# Reading mutations in a minibinder against a halobacterial output domain

The target, a halobacterial output domain-containing protein from Natrialba: MDSKVHQRTNSTAGSTAMGQHDYDVDHTASLAVINAVSAVADRDPTELPPLYETIDPDALDALLSEQTETGVRPEVSFSYDGYAVTVVRTETQLSVEVTE

The starting design, a 91-residue minibinder: PPRFYLTIVIIEERGGPQLMLEISSGGEKKILRFPPGDVEIRFRPEDDPDEEFVIRITANGNVVVFDEDDDREVEFDDNDDVAAVYALKAQ

This is the structural model for those sequences.
Amino acid sequence: MDSKVHQRTNSTAGSTAMGQHDYDVDHTASLAVINAVSAVADRDPTELPPLYETIDPDALDALLSEQTETGVRPEVSFSYDGYAVTVVRTETQLSVEVTE
Amino acid sequence: PPRFYLTIVIIEERGGPQLMLEISSGGEKKILRFPPGDVEIRFRPEDDPDEEFVIRITANGNVVVFDEDDDREVEFDDNDDVAAVYALKAQ
Repeated sequence: MDSKVHQRTNSTAGSTAMGQHDYDVDHTASLAVINAVSAVADRDPTELPPLYETIDPDALDALLSEQTETGVRPEVSFSYDGYAVTVVRTETQLSVEVTE
Repeated sequence: PPRFYLTIVIIEERGGPQLMLEISSGGEKKILRFPPGDVEIRFRPEDDPDEEFVIRITANGNVVVFDEDDDREVEFDDNDDVAAVYALKAQ
């Protein structure tokens, strides 16, 4: 039987699931951020600080919604729950990078 | 025509200074609020990625807008992607 070589859970630094988290475009950006940080922190989303204390979730969602006539793809970086978070929308997914 | 307009307002509130960034494009408005803390927004045009610019809000409430590799404030006008930048002291 094959092994689970695709996952390296024994990382050296950090000891968390840091890195890039990809979500379907039916997620809002704020939901993607909460899910990514929840996974990295290993805590329920309800146990995280409210996102609105860091960034307006409605504005973040609107900025990273489906592309408009602008032709510009914003990337947003901020600190949330002690993590460095970067979120960007591509044509197929929302990508959230979480590092310490 | 400009791709978007930026209006920046600094509002003093109980938790410290907060920034409100209004982004208008094609008749649509997007409003972002930034409590104290470092936030960076990078805009990269899909048809000209070398024309990117960055909005950075620092923990002390300053707003700096610069293009890639420049750290000086960029004046926005209506012949490119930006029309206006405002900074108001706390009311």

The site spans target residues 52–78: a partly helical stretch including Ala59, Ala62 and Leu63, a loop, and a strand from Val72 to Phe78. The binder's third strand lies against the helical stretch, while its fourth pairs with the target strand.

All structures and outcomes here come from computation, and none from experiment. Mutations are in the binder, and each variant is compared with the parent sequence, the best design so far.

## p.Arg33Ala

What follows from shortening this third-strand arginine? Predicted affinity is about the same, so the parent stays. The backbone hydrogen bond to target Asp56 fades, while binder Val39 and Ile41 gain contacts with target Ile55 and Leu63, which may compensate.

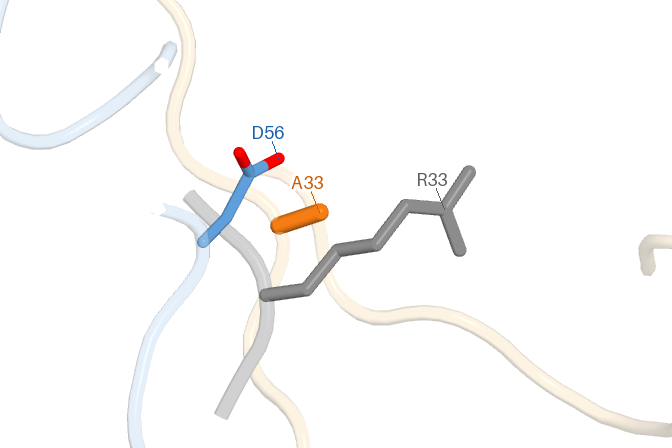
p.Arg33Ala near target Asp56, with the old side chain gray, the new one orange and target residues blue. Dashes in these pictures mark polar contacts in a single prediction; the text counts only contacts that most of the models share.

## p.Lys30Glu + p.Phe34Trp + p.Pro35Ile + p.Val39Leu

How do these mutations along the third and fourth strands fare together? The calculation is indifferent, and they are dropped. Glu30 lacks lysine's hydrogen bond to the target's Ala62 backbone, Trp34 loses target Ile55, and Ile35 only grazes target Thr54. Leu39, however, settles against target Phe78, so gains and losses may cancel.

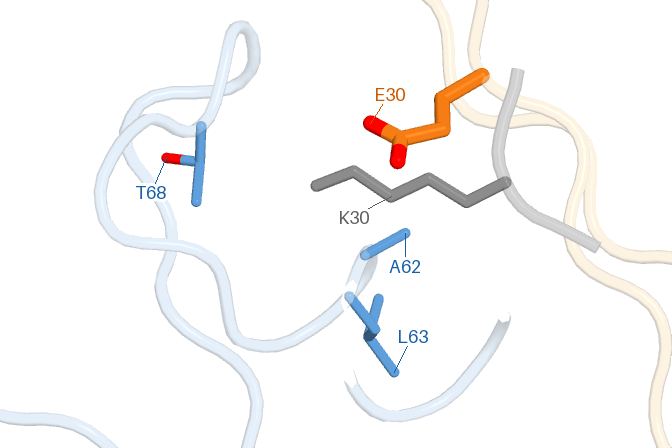
p.Lys30Glu with target Ala62, Leu63 and Thr68.

## p.Leu32Val

What does a smaller hydrophobic residue do on the third strand? It is predicted to improve binding and joins the parent sequence. Valine keeps leucine's contacts with target Ala59 and Leu63 and adds Ala62. Binder Phe34 now reaches Ala59 and Leu63, and binder Lys30 hydrogen-bonds to the Leu63 backbone. A compact, strand-friendly side chain probably lets the helix sit closer.

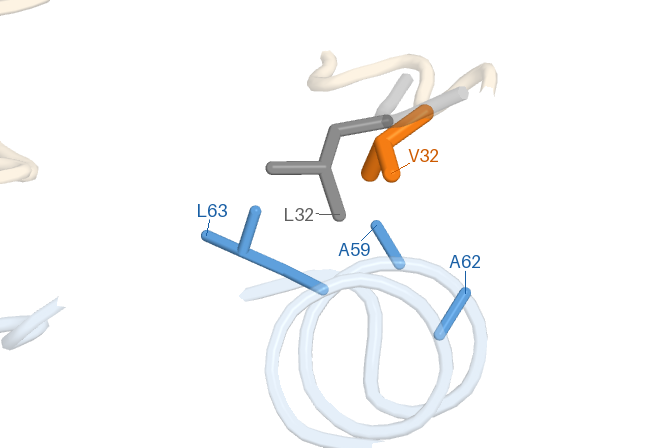
p.Leu32Val with target Ala59, Ala62 and Leu63, the old binder superposed on the new pose.

## p.Glu46Ile

What if the glutamate just past the fourth strand becomes hydrophobic? Predicted binding holds level, and the parent is retained. Isoleucine gives up a salt bridge to target Arg73 but lies along Gly71, Val72 and Arg73, keeping the backbone hydrogen bond to Gly71. Nonpolar contact seems to substitute for the charge pair.

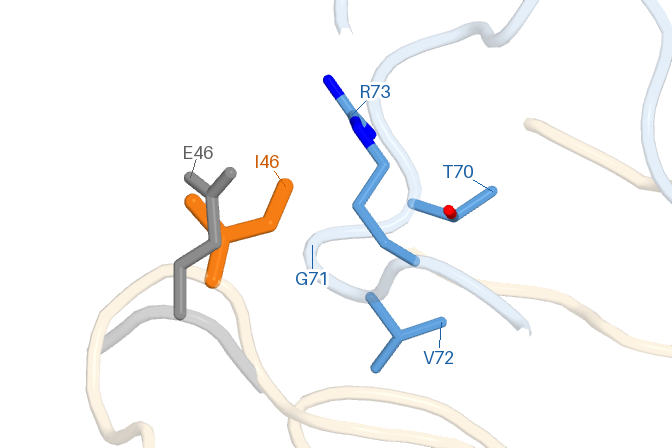
p.Glu46Ile beside target Gly71, Val72 and Arg73.

## p.Pro35Arg

How does arginine compare with proline in the loop after the third strand? It outperforms proline in silico and is carried forward. Proline simply rests on target Asp56. Arginine keeps that contact and hydrogen-bonds to the target's Tyr52 backbone and, through its own backbone, to Asp56. Binder Val39 also gains target Phe78. The benefit plausibly comes from hydrogen-bond donors, which proline lacks.

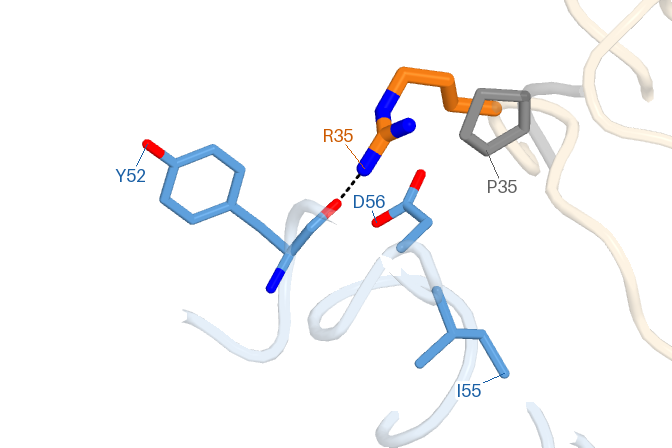
p.Pro35Arg with target Tyr52, Ile55 and Asp56.

## p.Val32Met

What happens with a longer, flexible side chain at position 32? Predicted affinity decreases sharply, so valine stays. Methionine touches target Ala59 and Leu63 but loses Ala62, and binder Arg35 loses its hold on target Asp56. With valine also ahead of leucine, space against this helix appears limited.

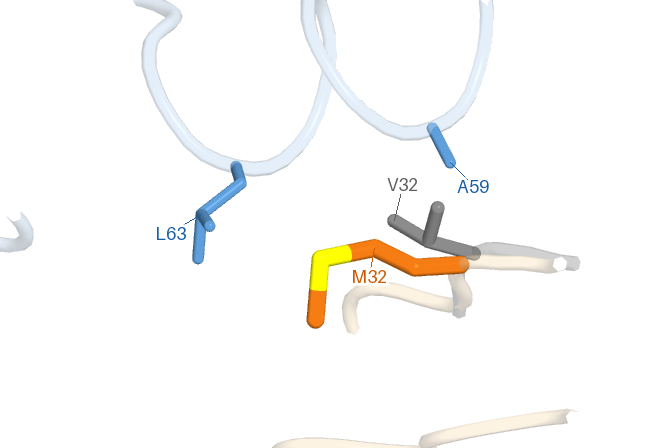
p.Val32Met with target Ala59 and Leu63, the old binder superposed on the new pose.

## p.Glu28Arg

What comes of reversing this third-strand charge? The calculation shows no real preference, and glutamate remains. Arginine removes a like-charge pairing with target Glu69 and hydrogen-bonds to its backbone. Contacts with target Thr70 are lost at binder positions 25 and 28, perhaps offsetting the gain.

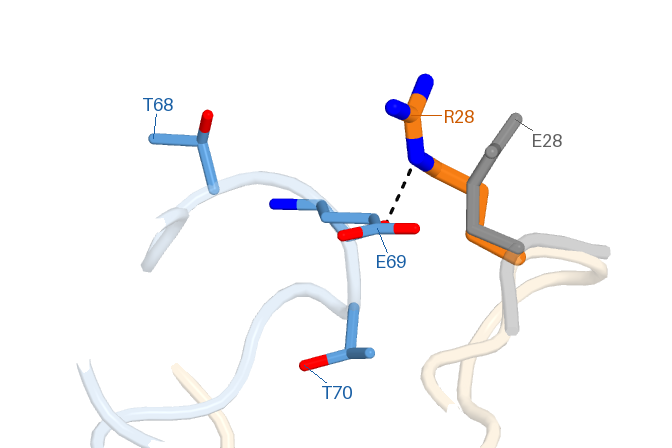
p.Glu28Arg near target Thr68, Glu69 and Thr70.

## p.Phe4Tyr + p.Lys30Tyr + p.Glu40Leu + p.Arg42Met

How does this set on the first, third and fourth strands perform? It is strongly disfavored by the calculation and is discarded. No reliable binding mode emerges, so only the parent's contacts can be read. There, Phe4 touches target Val72, Lys30 hydrogen-bonds to target Ala62, Leu63 and Ser65, and Glu40 and Arg42 pair with the target strand. Losing lysine's bonds could matter, but no mutation can be singled out.

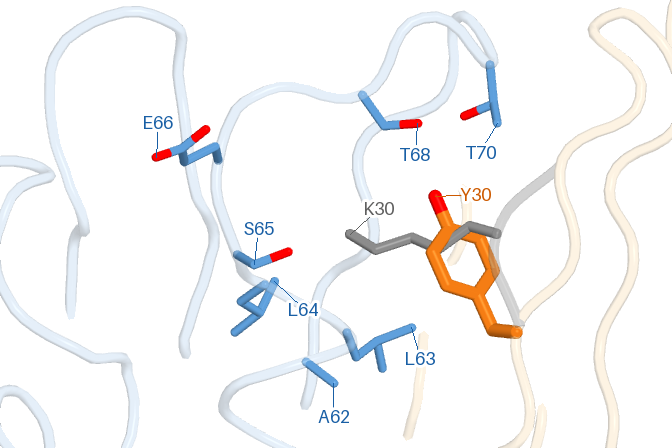
p.Lys30Tyr superposed on the parent's pose, near target Ala62, Leu63 and Ser65.

## p.Val39Arg

What does a charge do at this fourth-strand position? It is predicted to impair binding severely and is not adopted. The parent's valine sits against target Ile55 and Phe78, whereas the variant cannot be placed with confidence. A long, charged side chain probably suits this hydrophobic patch poorly.

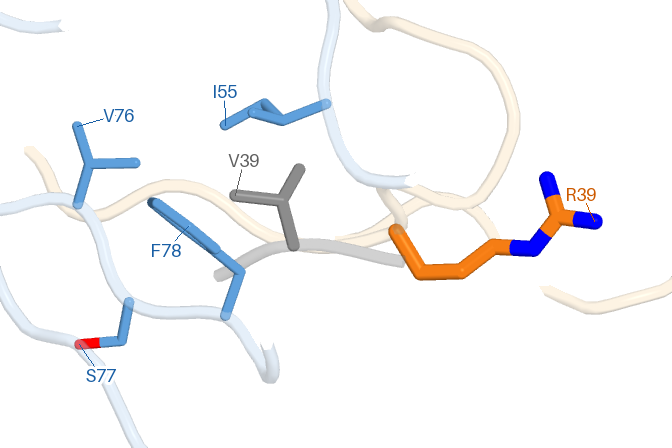
p.Val39Arg superposed on the parent's pose, near target Ile55, Val76 and Phe78.

## p.Glu46Ile

How does this loop mutation behave with Arg35 present? Predicted affinity again hardly moves, leaving the parent unchanged. Isoleucine trades the salt bridge with target Arg73 for contacts with Gln67 and Val72, and the backbone bond to Gly71 persists.

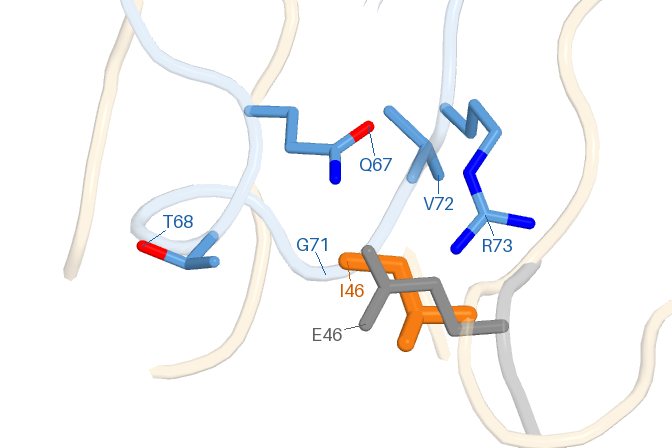
p.Glu46Ile with target Gln67, Gly71, Val72 and Arg73.

## p.Ser25Arg

What is the effect of lengthening this second-strand residue? The variant ties with the parent in silico and is set aside. Arginine still touches target Thr70 but lacks serine's hydrogen bond to its backbone, while binder Phe43 gains target Val72. That bond appears dispensable.

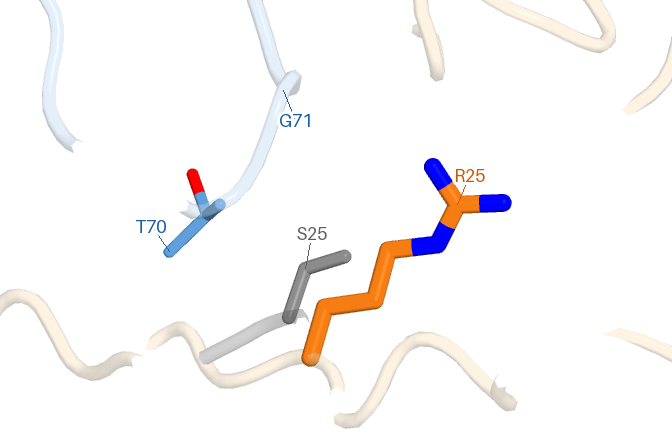
p.Ser25Arg beside target Thr70 and Gly71.

## p.Ala87Lys

What does lysine do on the eighth strand? Predicted binding is essentially unchanged, and alanine stays. Neither residue makes lasting contact with the target, which likely explains the result.

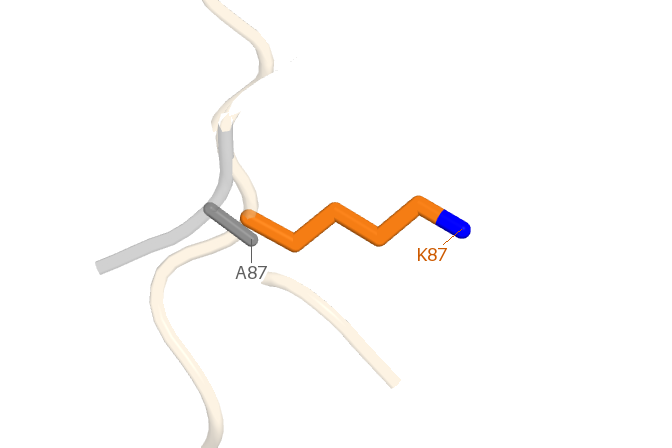
p.Ala87Lys, with no target residue close enough to draw.

## p.Ile23Leu + p.Ser25Arg + p.Pro45Ala + p.Glu46Ile

How do these mutations in the second strand and around the end of the fourth combine? Predicted affinity increases, and all four enter the parent sequence. Arg25 touches target Thr70 without serine's hydrogen bond, and Ile46 lies against target Gly71 and Val72 without the salt bridge. Leu23 and Ala45, like their predecessors, only brush the target.

These contacts do not explain the gain. Arg25 and Ile46 are each neutral alone, and the other two are not tried separately, so the credit belongs to the set.

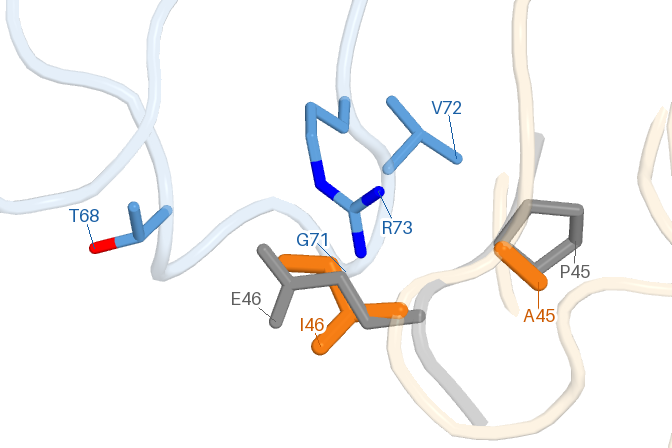
p.Glu46Ile and p.Pro45Ala near target Gly71, Val72 and Arg73.

## p.Arg35Pro

What happens when proline returns to this loop? The variant underperforms by a wide margin in silico, so arginine is kept. Proline still touches target Asp56, but the hydrogen bonds to Tyr52 and Asp56 vanish, as does the contact between binder Val39 and target Phe78. This mirrors the forward mutation and supports the same explanation.

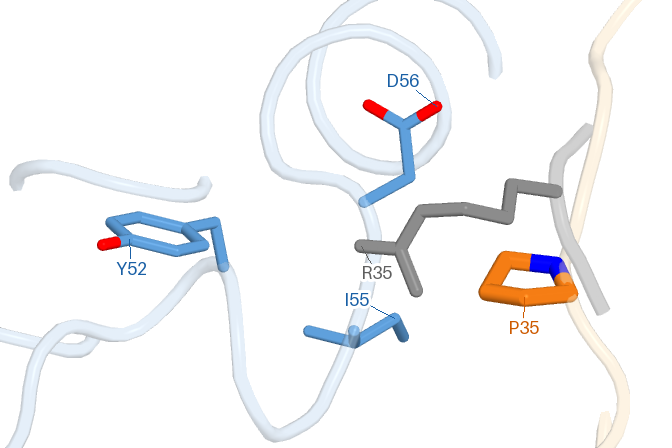
p.Arg35Pro with target Tyr52, Ile55 and Asp56.

## p.Phe4Tyr + p.Arg35Tyr + p.Glu40Asp + p.Leu88Ile

What results from three conservative strand mutations plus an aromatic residue in the loop? The calculation heavily disfavors them, and none is retained. The modelled complex is too uncertain to interpret. In the parent, Phe4 and Leu88 touch target Val72, Glu40 pairs with target Ser77, and Arg35 bonds to target Tyr52 and Asp56. Tyr4 appears in an earlier disfavored set too, but is never tested alone.

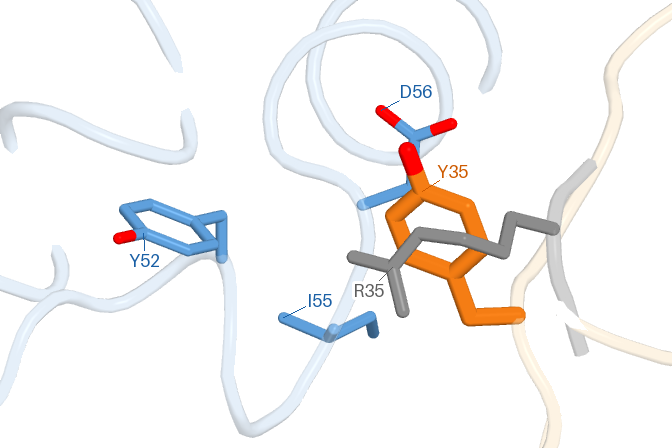
p.Arg35Tyr near target Tyr52, Ile55 and Asp56.

## p.Arg33His + p.Phe34Leu + p.Arg35Phe + p.Ile46Tyr

How does rewriting positions 33–35 along with loop position 46 turn out? Predicted affinity decreases steeply, and the parent stands. No dependable placement is found. Phenylalanine cannot supply Arg35's side-chain hydrogen bonding, and leucine may not reproduce Phe34's fit against target Ile55 and Ala59. The mutations at 33 and 46 could also contribute.

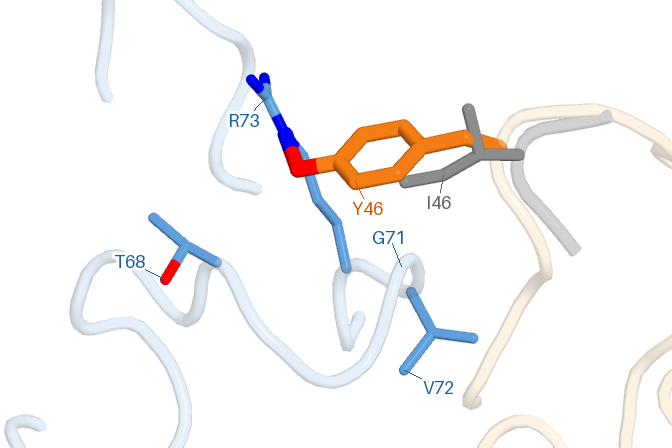
p.Ile46Tyr near target Gly71, Val72 and Arg73.

## p.Glu28Arg

What does this charge reversal do in the current parent? It is neutral in silico and is not kept. Either residue touches target Glu69, so relieving the like-charge pairing apparently matters little.

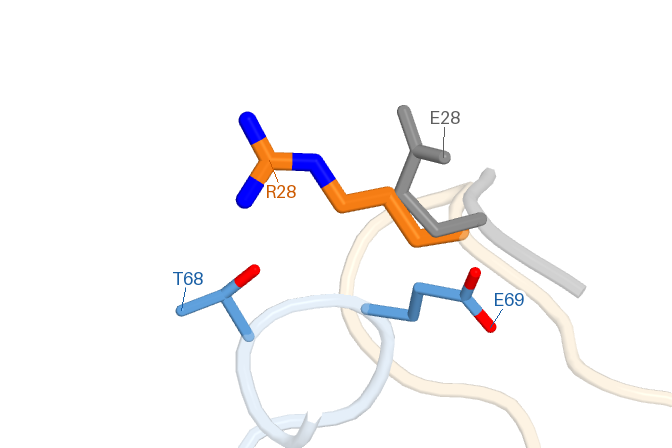
p.Glu28Arg beside target Thr68 and Glu69.

## p.Ala90Val

What does a larger residue do in the binder's C-terminal tail? It is favored by the calculation and is adopted. Alanine has no steady partner, whereas valine reaches target Gly71, and binder Leu23 now rests on target Leu63. Glycine has no side chain, which probably leaves room for valine against the backbone.

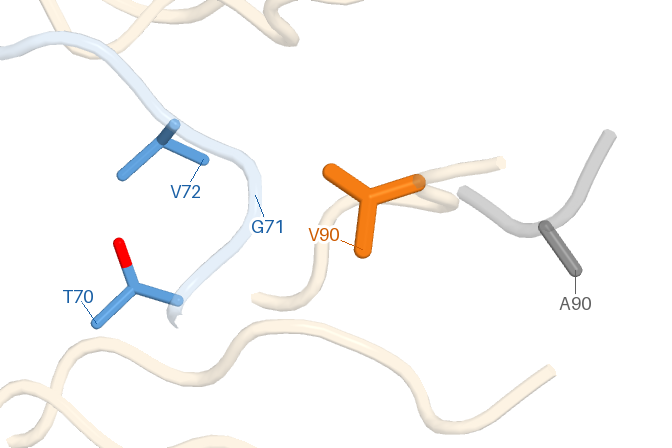
p.Ala90Val with target Thr70, Gly71 and Val72, the old binder superposed on the new pose.

## The resulting design

The best design overall carries p.Ile23Leu + p.Ser25Arg + p.Leu32Val + p.Pro35Arg + p.Pro45Ala + p.Glu46Ile + p.Ala90Val. It far outperforms the starting design in silico, with a confidently modelled interface.

Its sequence: PPRFYLTIVIIEERGGPQLMLELSRGGEKKIVRFRPGDVEIRFRAIDDPDEEFVIRITANGNVVVFDEDDDREVEFDDNDDVAAVYALKVQ

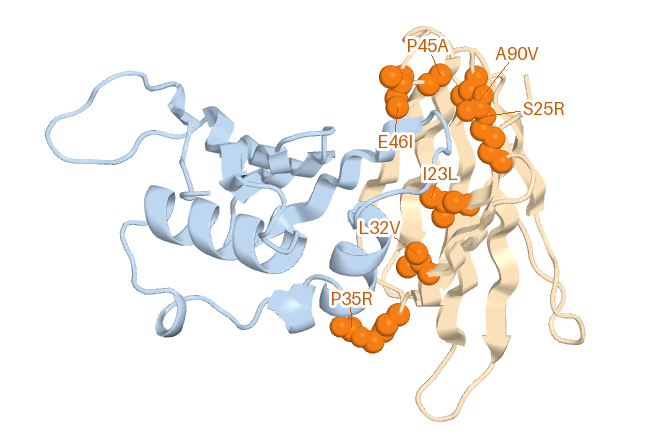
The final complex, with the target pale blue, the binder pale orange and side chains that differ from the start as orange spheres.

## What this target wants from a binder

The predictions favor a strand that pairs with the target's, with binder positions 40, 42, 44 and 46 making backbone bonds to target Ser77, Glu75, Arg73 and Gly71. Binder Arg42 and Arg44 add salt bridges to Glu75, and binder Ile41 and Phe43 supply nonpolar contact.

On the helical side, they favor a compact valine at binder position 32 against target Ala59, Ala62 and Leu63, and a hydrophobic residue at 39 against target Ile55 and Phe78. Arginine is preferred at 35, donating hydrogen bonds to target Tyr52 and Asp56, and valine at 90 beside target Gly71. Binder Lys30 and Phe34 also contact this site, though neither is tested alone.

Binder positions 25, 28, 33, 46 and 87 tolerate the single mutations tried. The calculation argues against methionine at 32, proline at 35 and arginine at 39.